# Interface mutations in a minibinder against the molybdopterin synthase catalytic subunit

The target is the catalytic subunit of bacterial molybdopterin synthase, an enzyme of molybdenum cofactor biosynthesis. The site consists mainly of its N-terminal strand, an adjacent helix rich in glutamate, and a charged loop.

Target sequence: MFTVRIQAQDFDAAAEAAALARGRTDIGALVTFAGLCRAQDAPGGAPLIALTLEHYPGMAEEEIGRLIEQARARWPLIGATVIHRYGRMVPGDNIVLVVTASAHRAAAFEAAEFLMDWLKTSAPFWKMEERDEGSSWVAAKDEDDDAAERWN

Starting minibinder, 91 residues: SEALRVLEDMVEELKDYVKKVEIFYDKIKEELVIIFRLYNGDEVIIRRYKSGTVVILRPGIFYIMYPDDLMYIEELREFVEEVIREVKASN

All structures and binding outcomes here are predictions drawn from modeled interfaces, not measurements.

In the starting complex, strand 5 of the binder pairs with the target's N-terminal strand, with backbone hydrogen bonds from binder Gly60, Phe62 and Ile64 to target Ile6, Val4 and Phe2, respectively. The binder's following loop and helix 2 extend the interface. Each mutant is compared with its parent, the best design up to that point.

## I61Y

Replacing binder Ile61 with tyrosine lowers predicted affinity. The isoleucine, on strand 5, rests against target Arg5, whereas the mutant cannot be placed reliably on the target. A β-branched side chain may suit this paired strand better than a long aromatic one. Ile61 is retained.

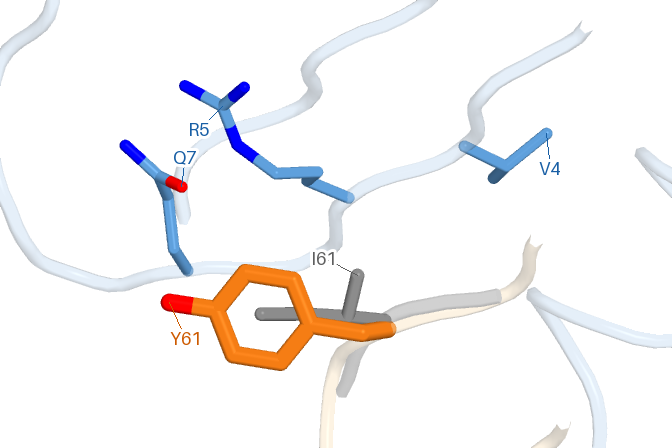
I61Y beside target Val4, Arg5 and Gln7, with the old side chain in gray, the new one in orange and target residues in blue. Here and below, any dashes link polar atoms that lie close in one sampled model; the discussion ignores those that don't recur across predictions.

## M71Q

Computed binding goes down with M71Q. Binder Met71, in the loop after strand 5, lies against target Arg24, and no dependable arrangement emerges with glutamine. A neutral amide may be a poorer partner than methionine for the aliphatic part of the arginine. The parent is unchanged.

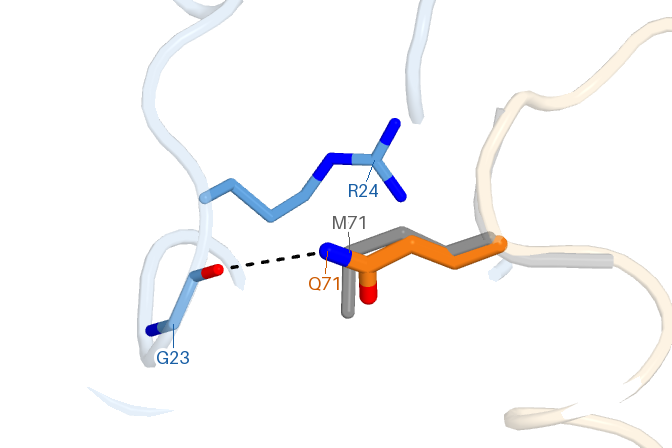
M71Q near target Gly23 and Arg24.

## Y63F

The Y63F mutation on strand 5 is computed to be unfavorable. Binder Tyr63 contacts target Thr3, but the mutant's binding geometry is uncertain. Because only the hydroxyl is removed, a polar group seems useful beside this threonine, although the tyrosine shows no hydrogen bond to it. The mutation is not kept.

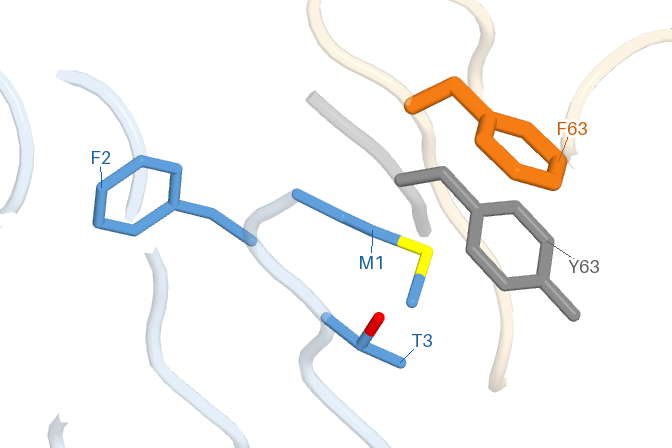
Y63F overlaid on the parent's pose, with target Met1, Phe2 and Thr3.

## F62Y

Predicted affinity decreases when binder Phe62 becomes tyrosine. The phenylalanine, in the middle of strand 5, pairs its backbone with target Val4 and sets its ring against target Val4 and Ile64. The mutant has no well-defined docking. The added hydroxyl plausibly brings excess length and polarity to a hydrophobic spot, and the starting design remains the parent.

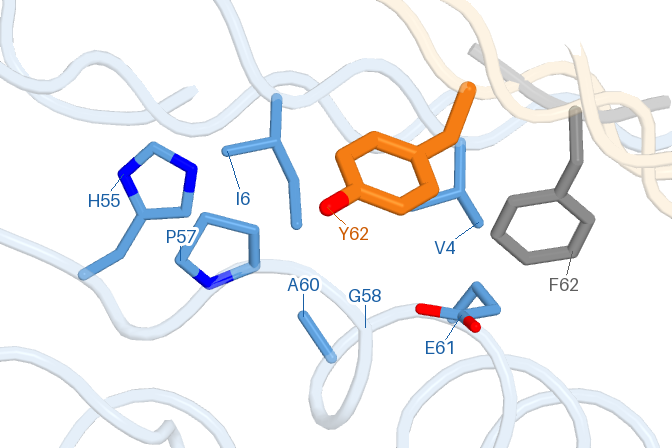
F62Y among target residues including Val4, Ile6, His55 and Glu61.

## Y66D

Aspartate in place of binder Tyr66 is predicted to destabilize the complex. This loop tyrosine spans the target's strand and helix, touching Phe2, Ile68, Glu69 and Arg72 and hydrogen bonding to Glu69. The mutant's contacts are unresolved, but aspartate is probably too short to cover that surface and would put negative charge near target Glu69. Tyr66 stays.

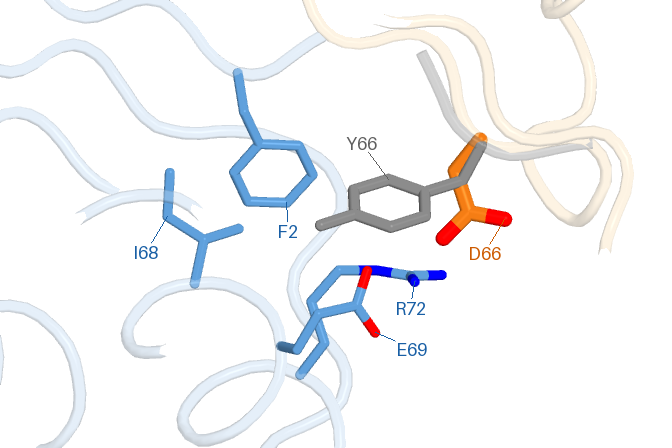
Y66D superimposed on the parent's pose, with target Phe2, Ile68, Glu69 and Arg72.

## F62L

With leucine at binder position 62, predicted affinity rises sharply. Leu62 preserves the backbone hydrogen bond and side-chain contact with target Val4, and now touches target Glu61 instead of target Ile64. Nearby, binder Leu57 gains contact with target Glu62, and the backbone of binder Gly60 forms a hydrogen bond to target Glu61.

These changes suggest that a smaller, more adaptable hydrophobic side chain lets the binder's sheet settle against the target helix better than either aromatic ring does. The F62L mutant becomes the parent.

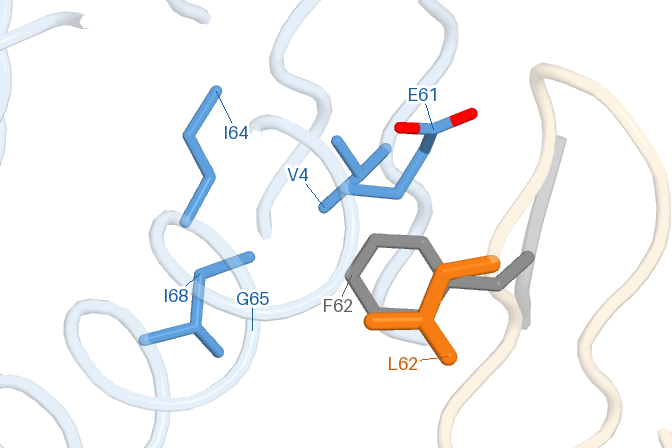
F62L with target Val4, Glu61, Ile64, Gly65 and Ile68.

## D68P

Predicted affinity falls steeply with D68P. Binder Asp68, in the loop after strand 5, forms a salt bridge with target Arg72, and the mutant yields no trustworthy complex. Proline removes the charge and restricts the backbone, so it may both break the ion pair and distort the loop. Asp68 is retained.

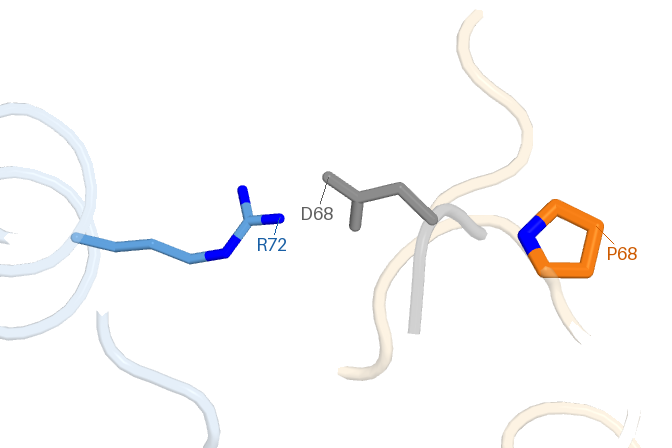
D68P laid onto the parent's pose beside target Arg72.

## R58P

The R58P mutation on strand 4 is computed to be strongly unfavorable. Binder Arg58 only grazes target Glu61, so that contact hardly explains the result, and the mutant's placement is uncertain. The likelier cause lies within the binder: proline lacks a backbone amide hydrogen and could disrupt the sheet that supports strand 5. The parent stands.

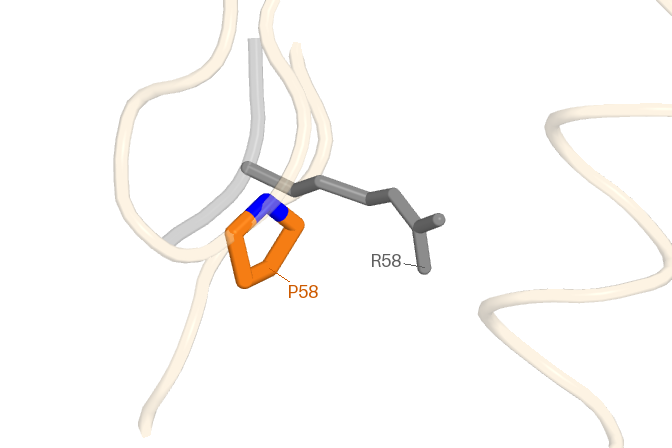
R58P on the parent's pose, with no target residue close enough to be drawn.

## Y49R

Computed binding goes up when binder Tyr49 becomes arginine. The tyrosine, on strand 3, has no persistent contact with the target, whereas Arg49 forms a salt bridge with target Glu69. Binder Leu62 also gains contact with target Gly65, and binder Ile64 with target Glu69. A long cationic side chain complements this acidic helix and may draw strand 5 closer to it. The new parent is Y49R/F62L.

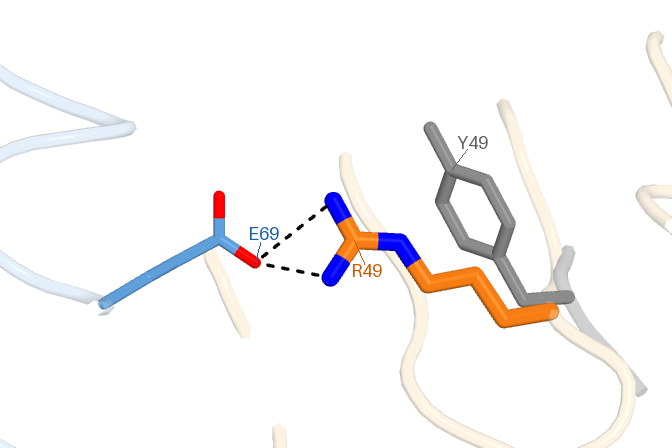
Y49R and target Glu69.

## Y63R

Arginine at binder position 63 leaves predicted affinity about the same. Like the tyrosine, Arg63 lies against target Thr3, and it also reaches target Met1. Binder Leu57 picks up contact with target Glu61, but binder Phe79 loses its contact with target Met1. The gains and the loss may offset each other, and the mutation is not carried forward.

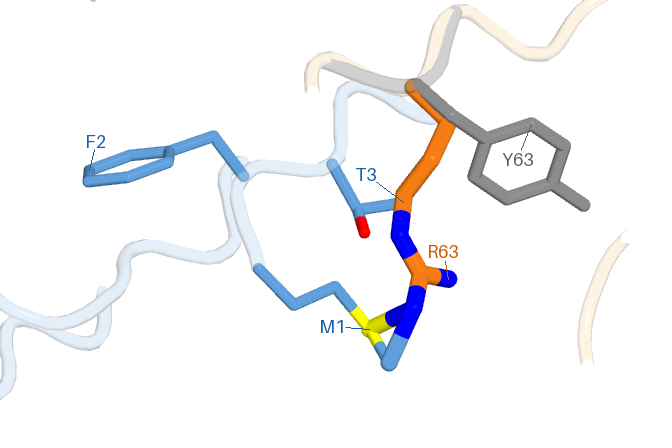
Y63R alongside target Met1, Phe2 and Thr3.

## Y63N

Asparagine at the same position is predicted to stabilize the complex. Where binder Tyr63 simply rests on target Thr3, Asn63 makes a hydrogen bond to it. A short amide appears well matched to a threonine on the neighboring strand. A preference for polarity would also fit the tolerance of arginine and the decline with phenylalanine in the starting design. Y49R/F62L/Y63N becomes the parent.

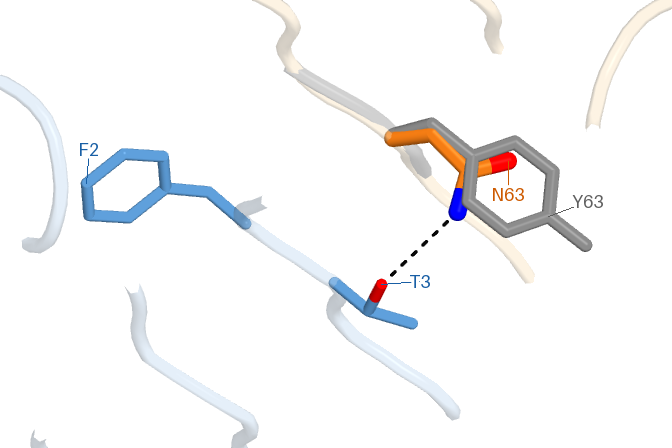
Y63N next to target Phe2 and Thr3.

## I64N

Predicted affinity decreases greatly with I64N. Binder Ile64, on strand 5, pairs its backbone with target Phe2 and leans its side chain on target Glu69. The mutant finds no convincing position on the target. Asparagine could in principle make the same backbone bond, so lost hydrophobic bulk and a weaker preference for strand structure are the more plausible causes. Ile64 is kept.

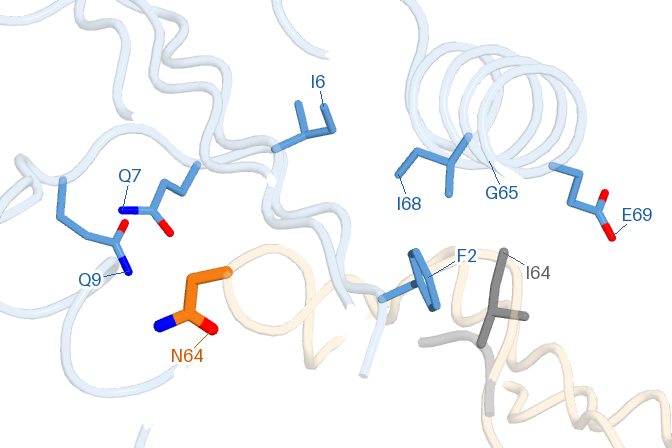
I64N overlaid on the parent's pose, with target residues including Phe2, Gly65, Ile68 and Glu69.

## E75N

The E75N mutation on helix 2 is predicted to destabilize the complex severely. Binder Glu75 lies against target Met1, hydrogen bonds to its backbone and forms a salt bridge with target Arg24, linking the target's N terminus and charged loop. No reliable geometry is obtained with asparagine, which is shorter and neutral and probably cannot serve both partners. Glu75 remains.

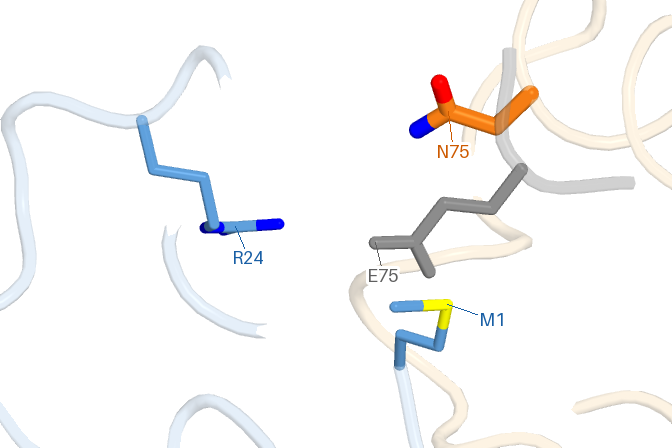
E75N superimposed on the parent's pose, with target Met1 and Arg24.

## L62D

Computed binding goes down sharply when binder Leu62 becomes aspartate. Besides its backbone pairing, the leucine fits against target Val4, Glu61 and Gly65. The mutant's contacts cannot be assigned with confidence, but the same fit would partly bury a carboxylate near the target's helix glutamates. Taken with the aromatic variants, this suggests a need for both moderate size and nonpolar character. Leu62 is retained.

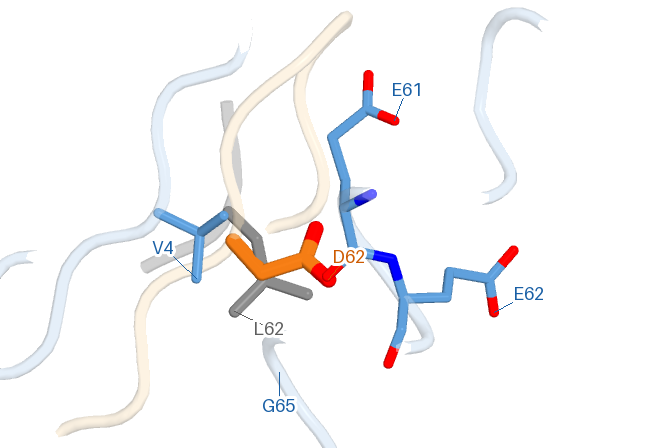
L62D laid onto the parent's pose, with target Val4, Glu61, Glu62 and Gly65.

## M71E

Glutamate at binder position 71 is computed to be roughly neutral. Glu71 lies along target Arg24 as the methionine does, without forming a salt bridge. General attraction to the arginine might compensate for lost hydrophobicity, which glutamine could not do, although M71Q has a different parent. Met71 stays in place.

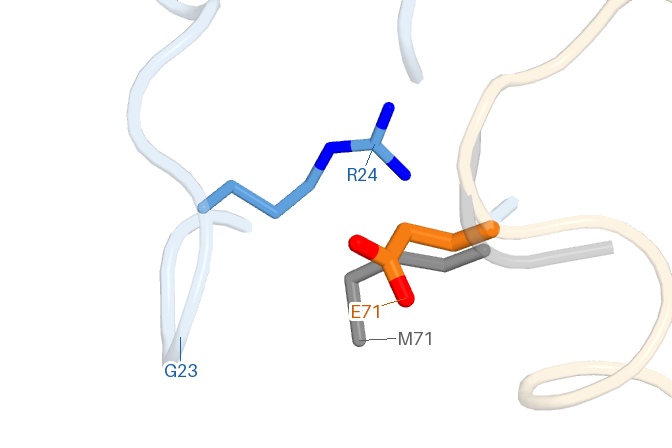
M71E beside target Gly23 and Arg24.

## I64V

Predicted affinity falls when binder Ile64 is shortened to valine. The backbone hydrogen bond to target Phe2 survives, but the side chain no longer reaches target Glu69, and binder Leu62 loses contact with target Gly65. Valine remains hydrophobic and β-branched, which may explain why it costs less than asparagine, yet isoleucine's extra carbon seems to help seat the strand against the helix. The parent is unchanged.

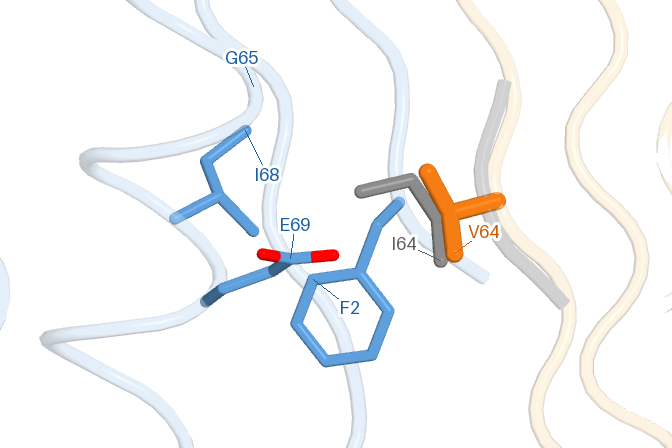
I64V with target Phe2, Gly65, Ile68 and Glu69.

## L70N

Computed binding is essentially unchanged by L70N. Binder Leu70, in the loop before helix 2, touches target Asp26, while Asn70 instead hydrogen bonds to target Arg24. The polar interaction appears to be worth about as much as the contact it replaces, and the mutation is not adopted.

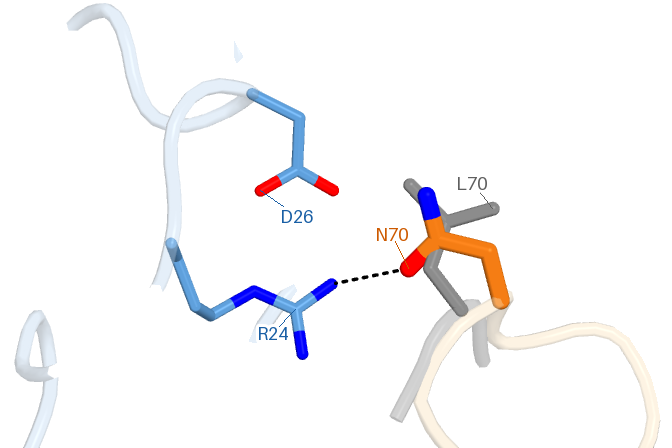
L70N near target Arg24 and Asp26.

## The Y49R/F62L/Y63N design

The best design of the series is Y49R/F62L/Y63N. Its predicted affinity is far higher than that of the starting design, and its interface is modeled with confidence.

Final sequence: SEALRVLEDMVEELKDYVKKVEIFYDKIKEELVIIFRLYNGDEVIIRRRKSGTVVILRPGILNIMYPDDLMYIEELREFVEEVIREVKASN

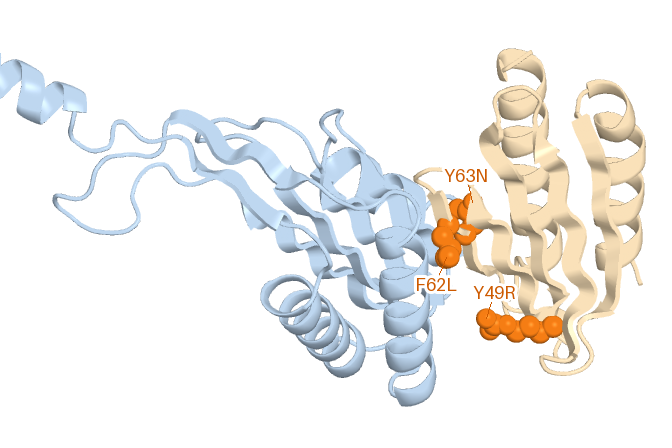
The whole final complex, with the target in pale blue, the binder in pale orange and the side chains that differ from the start as orange spheres.

## What the predictions favor at this site

The predictions favor a binder that pairs with the target's N-terminal strand through the backbone at positions 60, 62 and 64 while fitting closely against the adjacent helix. Along binder strand 5, they prefer isoleucine at 61 against target Arg5, a medium-sized aliphatic residue such as leucine at 62, a short hydrogen-bonding residue such as asparagine at 63 beside target Thr3, and the full length of isoleucine at 64.

Around this strand, they favor a broad aromatic side chain at binder position 66 and complementary charges: binder Arg49 for target Glu69, binder Asp68 for target Arg72, and binder Glu75 for target Arg24, with its further hold on target Met1. Binder positions 70 and 71 are more permissive, accepting asparagine and glutamate respectively, though glutamine at 71 is disfavored.

The changes to avoid in the binder, by these predictions, are aromatic or acidic residues at 62, tyrosine at 61, phenylalanine at 63, smaller or polar residues at 64, aspartate at 66, a short neutral side chain at 75, and proline at 58 or 68.